# A nanobody on the helical face of a HAD family phosphatase

The surface covered in this study is formed mainly by two helical stretches of a HAD family phosphatase from Bacteria candidate phyla. It mixes aliphatic side chains with acidic residues and serines. The binder was a 126-residue nanobody, numbered sequentially along its chain rather than by an antibody scheme.

Target sequence: MIRKAIIFDMDGVIINSEPLYELADIDFLSRRGITYNRESIANILLGKSLWDTTQILKDIHSIAESTQQLMEERLNLIEELYQSSLTYITGFLEIHQYLVEREIKTCIATASHNHLLDVANKKLGLANIFGQDIFKISDVGDKSKPDPAIFLYAADKLKTPPEECCVIEDSPNGIMAAKNAGMYCIGITTSRTSEDLNLADFVVSSHNEIIQLFKQSESETV

Starting nanobody: DVQLVESGGGLVQAGGSLRVSCAASGRTSDLLAMGWFRQAPGKEREFVAAIILLGDITYYADSVKGRFTISRDSAKNTVYLQMNSLKPEDTAVYYCAASKRFSLLGLYKPENYDYWGQGTQVTVSS

Computed backbone of the complex, before any changes:
Amino acid sequence: MIRKAIIFDMDGVIINSEPLYELADIDFLSRRGITYNRESIANILLGKSLWDTTQILKDIHSIAESTQQLMEERLNLIEELYQSSLTYITGFLEIHQYLVEREIKTCIATASHNHLLDVANKKLGLANIFGQDIFKISDVGDKSKPDPAIFLYAADKLKTPPEECCVIEDSPNGIMAAKNAGMYCIGITTSRTSEDLNLADFVVSSHNEIIQLFKQSESETV
Amino acid sequence: DVQLVESGGGLVQAGGSLRVSCAASGRTSDLLAMGWFRQAPGKEREFVAAIILLGDITYYADSVKGRFTISRDSAKNTVYLQMNSLKPEDTAVYYCAASKRFSLLGLYKPENYDYWGQGTQVTVSS
């Protein structure tokens, strides 16, 4: 089965940002003498925007500063961690090169905060890889995943019908957005367990497995 | 609580390589950072490298960037420091340290580490 476009989520698919968000929150809470409890916090914050998660943290810990001040602090902490520690997910550069060699269209479709996307691009050179094909939630009127709008927008910009697109995602909301767009979706377990990604059409643990899946598909066209 | 045991120190010629390791035991499940400090005779303990156990994120002192690599084996609760292109000024006692806290600015400071090993001597001859 040949696909003409691959639409990449960014966080947890292209870049190793998810641990950095968690470290920022550990630092953020520790400045206030609050111990980060992953079991209780991670589930509450899952799939929510930076603004909403800031409000939740403020409310459950009765933090006095305004949500705007706290969000700016969180953004600054995340930015510092991006500057010091942001890298590509292992295997991403390899799968991207594999796709380019086969003339398969690629893009980024991300719900990341615009400032953090800018920081990531400056550090890693995302525009050198994707050119103009970096699409943001702001491009679709802030319609966030699981709304399919960002993936439909990406398909339109790539001039590729949804049924000829494949989305690579690491989150339940992103997978749901891809399925709502009528697209094939591969879930990658960089941030979540395979059980959490069960709505995907296929689940892998690495980009190398995706390469092998595509190579197997090519050999089965006989 | 948490116990740290260093090994792998020794004598090496300038330009050579050495690998030291630190095995952590005890109540290690909530450790957030492990790292290496060193102390030359008559000097204060200085930061060398750290690894954040969430995501294996690494940090290095400027004096060792490009020459030293910190890594870990999570199955063995062991952290390694691979030291390449060694110089006489790298001669020191190397201490393993661990913390259950994370602060980006505090990562470089000995007072933010709760647990320490006994140290292992690294001597680089000219």
């Amino acid at each position: 089965m040949i696909r003409k476009a691959i639409i990449f989520d960014m966080d947890g698919v292209i870049i190793n940002s998810e641990p950095l968000y968690e470290l920022a929150d550990i630092d953020f809470l520790s400045r206030r003498g609050i111990t980060y409890n992953r079991e209780s916090i991670a589930n509450i914050l899952l799939g929510k925007s930076l603004w909403d998660t800031t409000q939740i943290l403020k409310d459950i810990h009765s933090i006095a500063e305004s949500t705007q001040q706290l969000m700016e602090e969180r953004l600054n902490l995340i930015e510092e961690l991006y500057q010091s520690s942001l890298t590509y997910i292992t295997g991403f550069l390899e799968i991207h090169q594999y796709l380019v060699e086969r003339e398969i269209k690629t893009c980024i479709a991300t719900a990341s905060h615009n400032h953090l996307l800018d920081v990531a691009n400056k550090k890693l050179g995302l525009a050198n890889i994707f050119g103009q094909d970096i699409f943001k939630i702001s491009d679709v009127g802030d319609k966030s995943k699981p709304d399919p709008a960002i993936f439909l927008y990406a398909a339109d910009k790539l001039k590729t019908p949804p049924e000829e697109c494949c989305v690579i995602e690491d989150s339940p909301n992103g997978i749901m957005a891809a399925k709502n767009a009528g697209m094939y979706c591969i879930g990658i377990t960089t941030s979540r367990t395979s059980e959490d990604l069960n709505l995907a059409d296929f689940v892998v643990s690495s980009h190398n497995e995706i390469i092998q899946l595509f190579k197997q598909s090519e050999s089965e066209t006989v | 609580d948490v116990q740290l045991v260093e090994s792998g120190g020794g004598l090496v010629q300038a330009g050579g390589s050495l690998r030291v390791s630190c095995a952590a035991s005890g109540r290690t499940s909530d450790l957030l950072a492990m790292g290496w400090f060193r102390q030359a005779p008559g000097k204060e303990r200085e930061f060398v490298a750290a690894i954040i156990l969430l995501g294996d994120i690494t940090y290095y002192a400027d004096s060792v960037k490009g020459r030293f690599t910190i890594s870990r084996d999570s199955a063995k609760n062991t952290v390694y420091l691979q030291m390449n292109s060694l110089k006489p000024e790298d001669t020191a006692v190397y201490y393993c340290a661990a913390s259950k806290r994370f602060s980006l600015l505090g990562l470089y400071k000995p007072e933010n580490y709760d647990y320490w090993g006994q140290g292992t001597q690294v001597t680089v001859s000219s």

All structures and outcomes here were computed, with each predicted complex judged at its interface, and none was measured. Each round applied its changes to the running best, initially the starting nanobody, whose position on the target could not be predicted reliably.

## Round 1: Leu54Ile and Ser103Gly

The binder's Leu54, in CDR2, became isoleucine, and its Ser103, in CDR3, became glycine. Neither had assignable contacts beforehand. Computed binding went down, and the pair was discarded. The variant's placement was also uncertain, so neither change could be singled out.

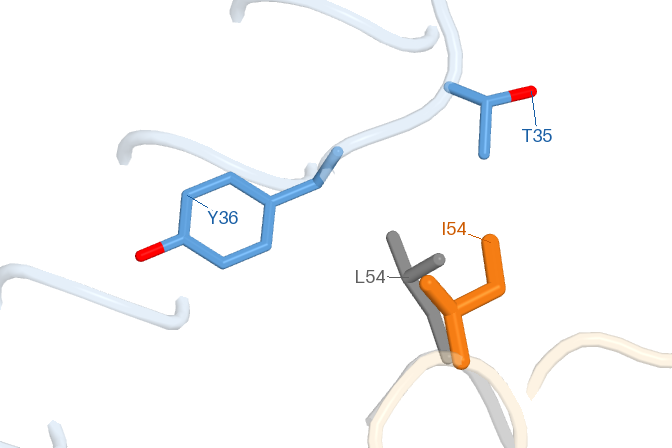
Leu54Ile near target Thr35 and Tyr36, with the old binder laid onto the new pose; in the close-ups the old side chain is gray, the new one orange and target residues blue. These views use one predicted model apiece and draw its polar contacts as dashes; the text goes by what most predictions agree on, which may be fewer bonds.

## Round 2: Leu54Val

The same CDR2 leucine, still without known partners, was shortened to valine. This variant scored below the starting design and was set aside. It too lacked a dependable binding geometry, leaving no contacts to explain the decline.

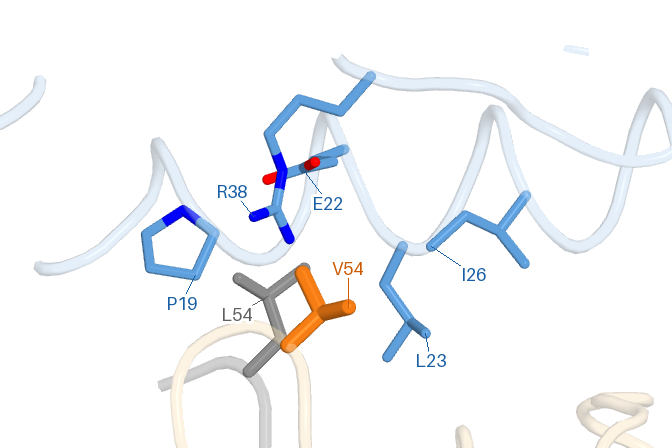
Leu54Val with target Pro19, Glu22, Leu23, Ile26 and Arg38.

## Round 3: Leu104Ile

In CDR3, Leu104, whose contacts were likewise undefined, gave way to isoleucine, which branches closer to the backbone. The change was predicted to impair binding and was not kept. The complex remained too uncertain to suggest why.

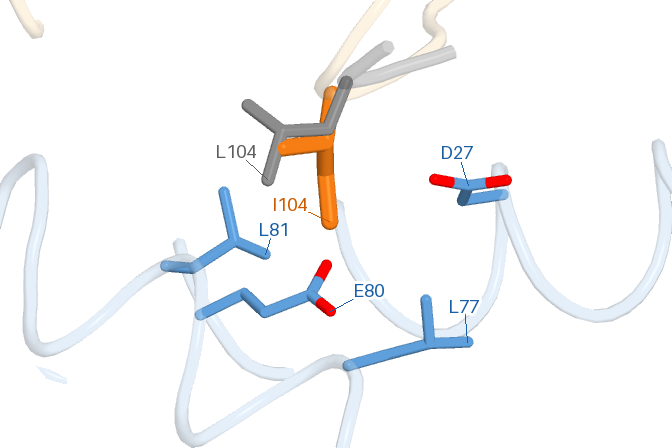
Leu104Ile with target Asp27, Leu77, Glu80 and Leu81.

## Round 4: Asn112Leu

Further along CDR3, the polar Asn112, also without assignable contacts, was replaced by leucine. Computed binding went up, and this variant became the running best.

The nanobody now had a credible position on the target, yet Leu112 made no consistent contact with it. The benefit was probably indirect, perhaps through the way CDR3 folded against the rest of the nanobody.

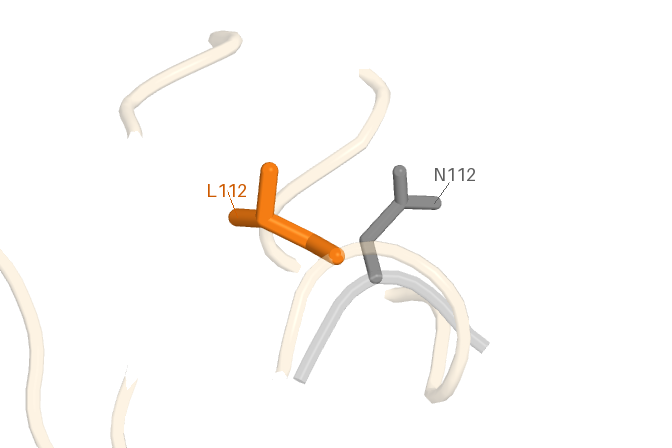
Asn112Leu, with no target residue close enough to be drawn.

## Round 5: Ser103Leu

The binder's Ser103, which only grazed target Asp27, was enlarged to leucine. This was predicted to impair binding severely, and serine stayed. The variant could no longer be placed reliably. A bulky hydrocarbon may have suited neither the nearby carboxylate nor the local shape of the loop.

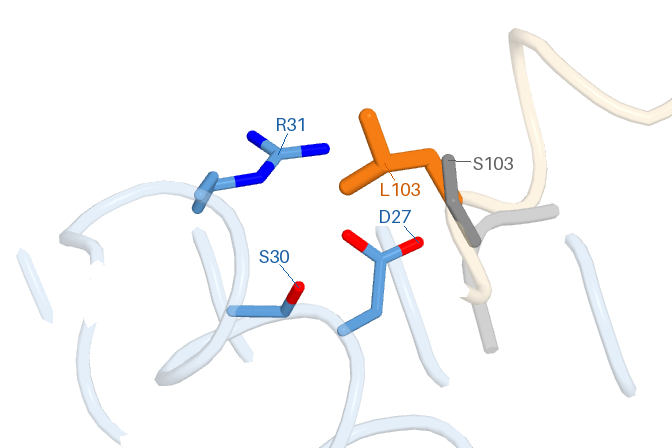
Ser103Leu with target Asp27, Ser30 and Arg31.

## Round 6: Phe102Met and Leu104Lys

Two CDR3 residues changed together, Phe102 to methionine and Leu104 to lysine. The phenylalanine had rested against target Leu23, Asp27 and Leu81. The leucine had contacted Glu80 and Leu81 while its backbone hydrogen-bonded to Asp27.

The variant scored far below the running best and was dropped. Its placement became unreliable. Removing a ring and introducing a charge may have disrupted the nonpolar packing around Leu81, although the two effects could not be separated.

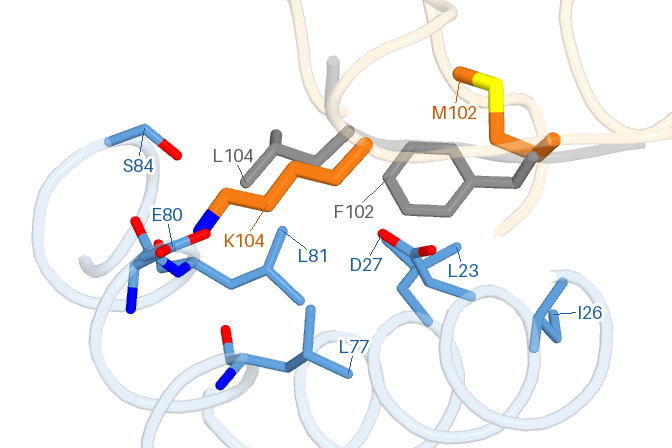
Phe102Met and Leu104Lys, laid onto the earlier design's pose, with target Leu23, Ile26, Asp27, Leu77, Glu80, Leu81 and Ser84.

## Round 7: Ile52Phe and Leu54Ser

In CDR2, Ile52, which lay against target Leu23, became phenylalanine. Leu54, which covered Pro19, Glu22 and Leu23, became serine. Computed binding went down sharply, and neither change was retained.

Again no trustworthy arrangement emerged. The ring may have crowded Leu23, the serine may have left nonpolar surface uncovered, or both.

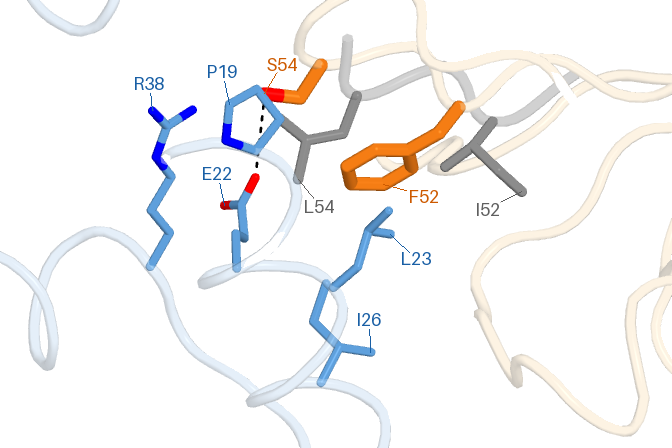
Ile52Phe and Leu54Ser with target Pro19, Glu22, Leu23, Ile26 and Arg38.

## Round 8: Tyr59Phe

Tyr59 in CDR2 had formed a hydrogen bond with target Ser85, and the change to phenylalanine removed its hydroxyl. This was predicted to improve binding and was carried forward.

The ring now leaned on Leu81. Elsewhere, the binder's Ile57 gained contact with target Leu23, and its Phe102 with target Ile26. Giving up the hydrogen bond apparently allowed closer nonpolar packing across both loops. An exposed hydrogen bond can be worth little, because water competes for both partners.

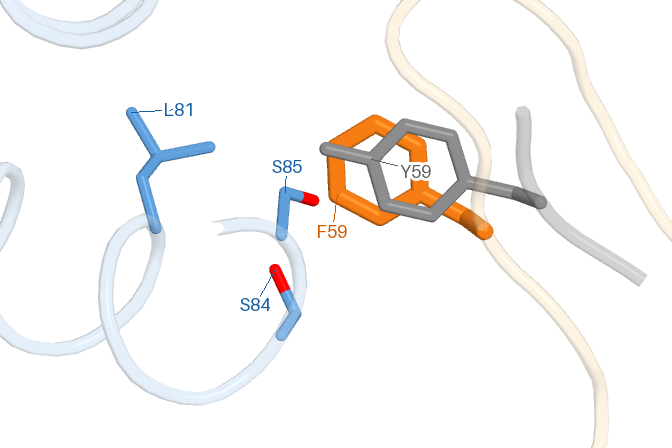
Tyr59Phe with target Leu81, Ser84 and Ser85.

## Round 9: Leu54Ile and Leu104Val

Two binder leucines became β-branched residues, isoleucine at 54 and valine at 104. In the running best, Leu54 touched target Glu22, while Leu104 touched Glu80 and made its backbone hydrogen bond to Asp27. The pair was computed to be favorable, and both changes were adopted.

Ile54 only skimmed Glu22 and Ile26. Val104 kept the hydrogen bond and nestled among Asp27, Leu77, Glu80 and Leu81. The smaller residue thus reached more of the target, suggesting a deeper fit, but this round alone could not apportion the credit.

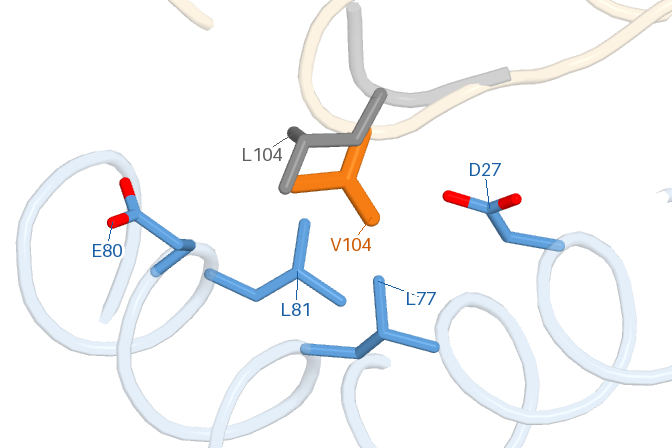
Leu104Val with target Asp27, Leu77, Glu80 and Leu81.

## Round 10: Val104Leu

Val104, seated among those four target residues, was returned to leucine while Ile54 remained. The reversal scored below the running best, so valine stayed.

Leucine preserved the backbone hydrogen bond and the contacts with Glu80 and Leu81, but lost the packing against Asp27 and Leu77. Firmer contact between Ile54 and target Glu22 did not compensate. This isolated a benefit of valine, probably its compactness. Branching alone seemed insufficient, since isoleucine had scored below leucine in round 3, albeit in an uncertain complex.

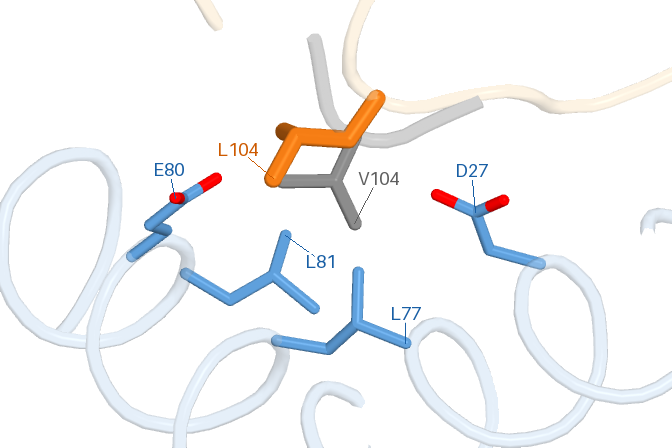
Val104Leu with target Asp27, Leu77, Glu80 and Leu81.

## Round 11: Ile52Val

Ile52, the CDR2 residue lying against target Leu23, was trimmed by one carbon to valine. The change was expected to help, and the variant became the running best.

Val52 touched the same leucine, so the contacts did not explain the gain. Limited room at this position would fit both this result and the decline with phenylalanine, though that change was never tested alone.

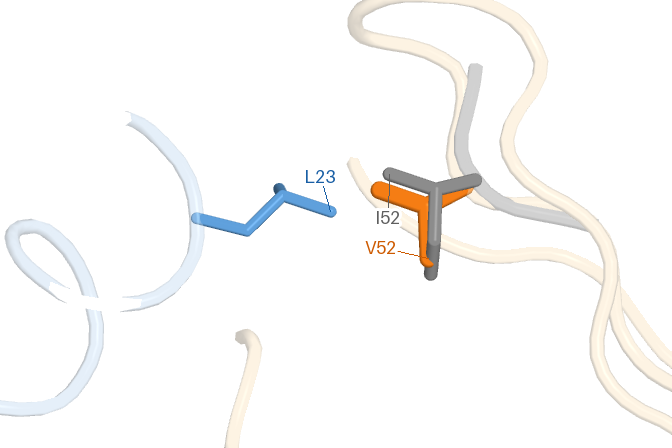
Ile52Val with target Leu23.

## Round 12: Ile57Leu

Ile57 in CDR2 spanned target Pro19, Leu20 and Leu23, and was exchanged for its isomer leucine. Computed binding went down, and isoleucine was retained.

Leucine reached the same three residues, and the binder's Phe59 even added contact with target Ser85. The contacts gave no clear reason, though isoleucine's shape may have matched this nonpolar patch more closely.

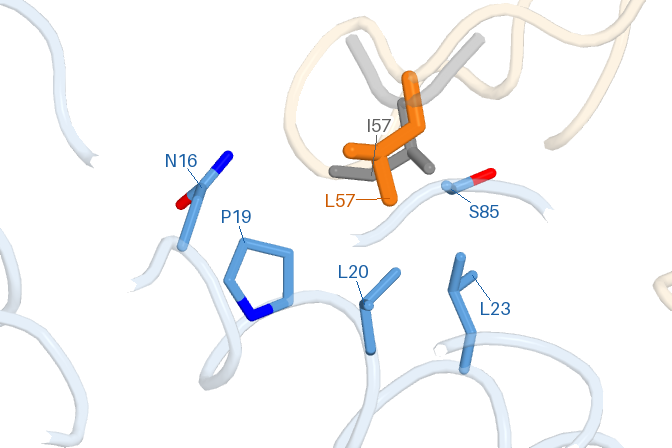
Ile57Leu with target Asn16, Pro19, Leu20, Leu23 and Ser85.

## Round 13: Leu105Ile and Tyr108Asn

At the CDR3 edge of the interface, Leu105 became isoleucine and Tyr108 became asparagine. They had only brushed target Glu80 and Ser84, respectively. Together the changes were expected to hurt, and they were discarded.

Ile105 lightly touched Asp27 instead, and Asn108 had no lasting target contact. Such marginal differences explained little; either original residue may have helped support the loop.

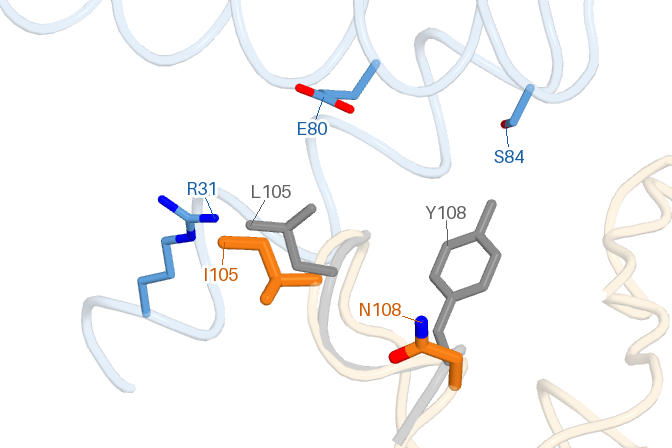
Leu105Ile and Tyr108Asn with target Arg31, Glu80 and Ser84.

## Round 14: Phe102Met

Phe102, now lying across target Leu23, Ile26 and Asp27, was changed to methionine on its own. This was computed to be unfavorable, so phenylalanine remained.

Methionine held Leu23 and Ile26 but not Asp27, and the binder's Val104 lost contact with target Glu80. A broad, rigid ring probably covered the helix and braced CDR3 better than a flexible chain could.

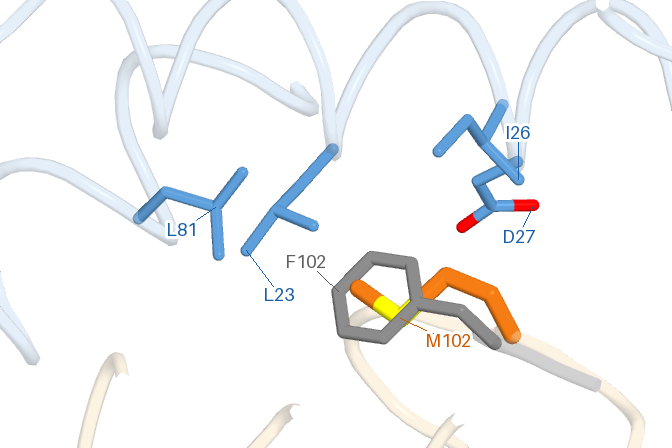
Phe102Met with target Leu23, Ile26, Asp27 and Leu81.

## Round 15: Val104Phe

Val104, in contact with target Asp27, Leu77, Glu80 and Leu81, was enlarged to phenylalanine. The change was predicted to impair binding and was rejected.

The backbone hydrogen bond to Asp27 survived, but the ring lay against Glu80, Leu81 and Ser84, missing Leu77. In CDR2, Thr58 lost its backbone hydrogen bond to target Ser85. Like leucine, the ring seemed too large for valine's niche, and it may have shifted the whole binder.

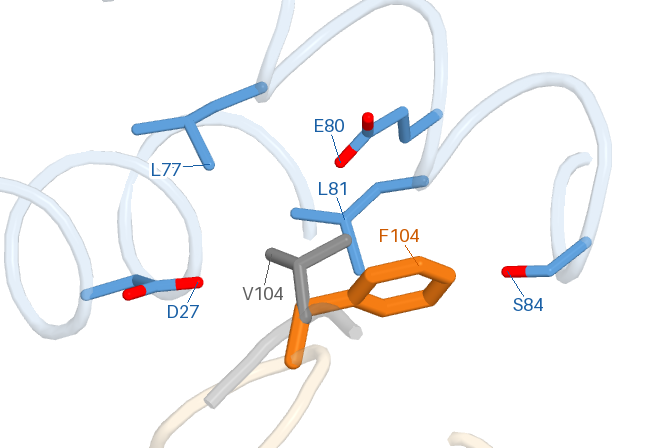
Val104Phe with target Asp27, Leu77, Glu80, Leu81 and Ser84.

## Round 16: Ser103Ile

Ser103, with its glancing contact to target Asp27, was replaced by isoleucine. The variant scored far below the running best and was not kept.

Isoleucine pressed against Asp27, and the bond from the binder's Thr58 to target Ser85 disappeared. Hydrocarbon beside a carboxylate may hinder its hydration without supplying a polar partner. Leucine had also scored poorly here, as had glycine within a pair, so serine's small, polar character plausibly mattered.

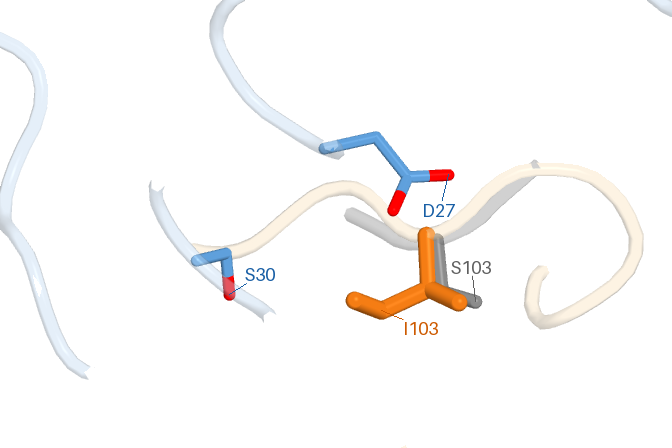
Ser103Ile with target Asp27 and Ser30.

## Round 17: Phe59Arg

Phe59, which by now rested on target Leu81 and Ser84, became arginine. Computed binding went down, and the running best stood.

Arginine hydrogen-bonded to Ser84 and Ser85 but gave up Leu81. The binder's Ile54 took up contact with Pro19 as its Ile57 exchanged Pro19 for Ser85. Thr58 lost its bond to Ser85, and Phe102 its contact with Asp27. As with tyrosine, hydrogen bonds from this side chain appeared to be worth less than nonpolar packing.

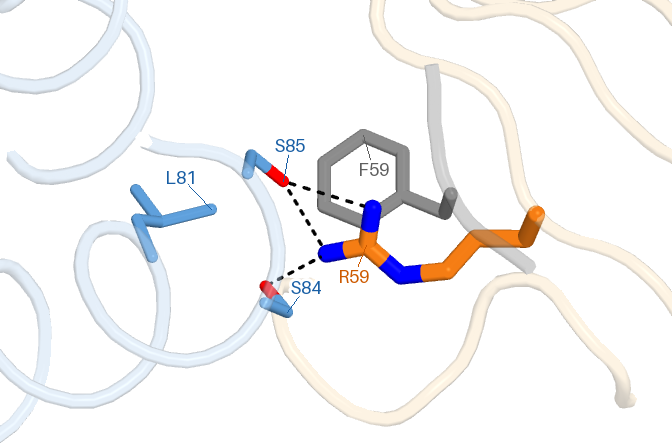
Phe59Arg with target Leu81, Ser84 and Ser85.

## The final design

The overall best was the design from round 11, carrying Ile52Val, Leu54Ile, Tyr59Phe, Leu104Val and Asn112Leu. It scored far above the start, and its interface was predicted with confidence.

Final nanobody: DVQLVESGGGLVQAGGSLRVSCAASGRTSDLLAMGWFRQAPGKEREFVAAIVLIGDITFYADSVKGRFTISRDSAKNTVYLQMNSLKPEDTAVYYCAASKRFSVLGLYKPELYDYWGQGTQVTVSS

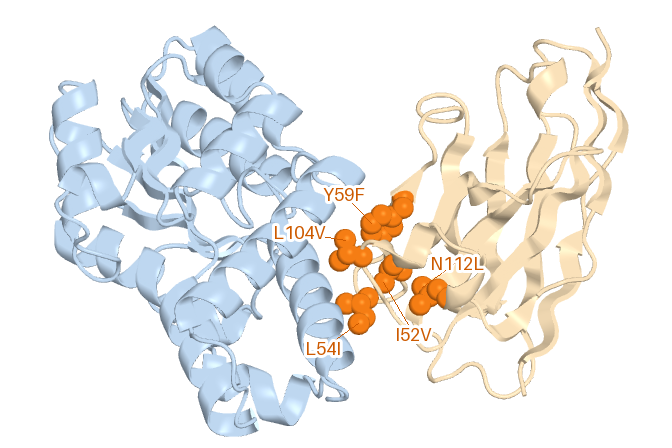
The whole final complex, with the target pale blue, the binder pale orange and the side chains that differ from the start as orange spheres.

## What this target wants from a binder

The predictions favored closely fitted nonpolar side chains on both helices. In the binder's CDR2, these were a small Val52 on target Leu23, a β-branched Ile57 across Pro19, Leu20 and Leu23, and the plain ring of Phe59 on Leu81 and Ser84. Ile54 lay against Glu22, but its own contribution was never isolated.

In CDR3, they favored an aromatic Phe102 over target Leu23, Ile26 and Asp27, and a compact Val104 among Asp27, Leu77, Glu80 and Leu81. The binder's backbone supplied the hydrogen bonds, from Thr58 to target Ser85 and from Val104 to target Asp27. Binder position 103 did best as a small, polar serine, and leucine was favored over asparagine at 112 despite making no lasting target contact.

The predictions argued against bulky hydrophobic residues at binder position 103, side chains larger than valine at 104, methionine in place of the ring at 102, and trading packing for side-chain hydrogen bonds at 59.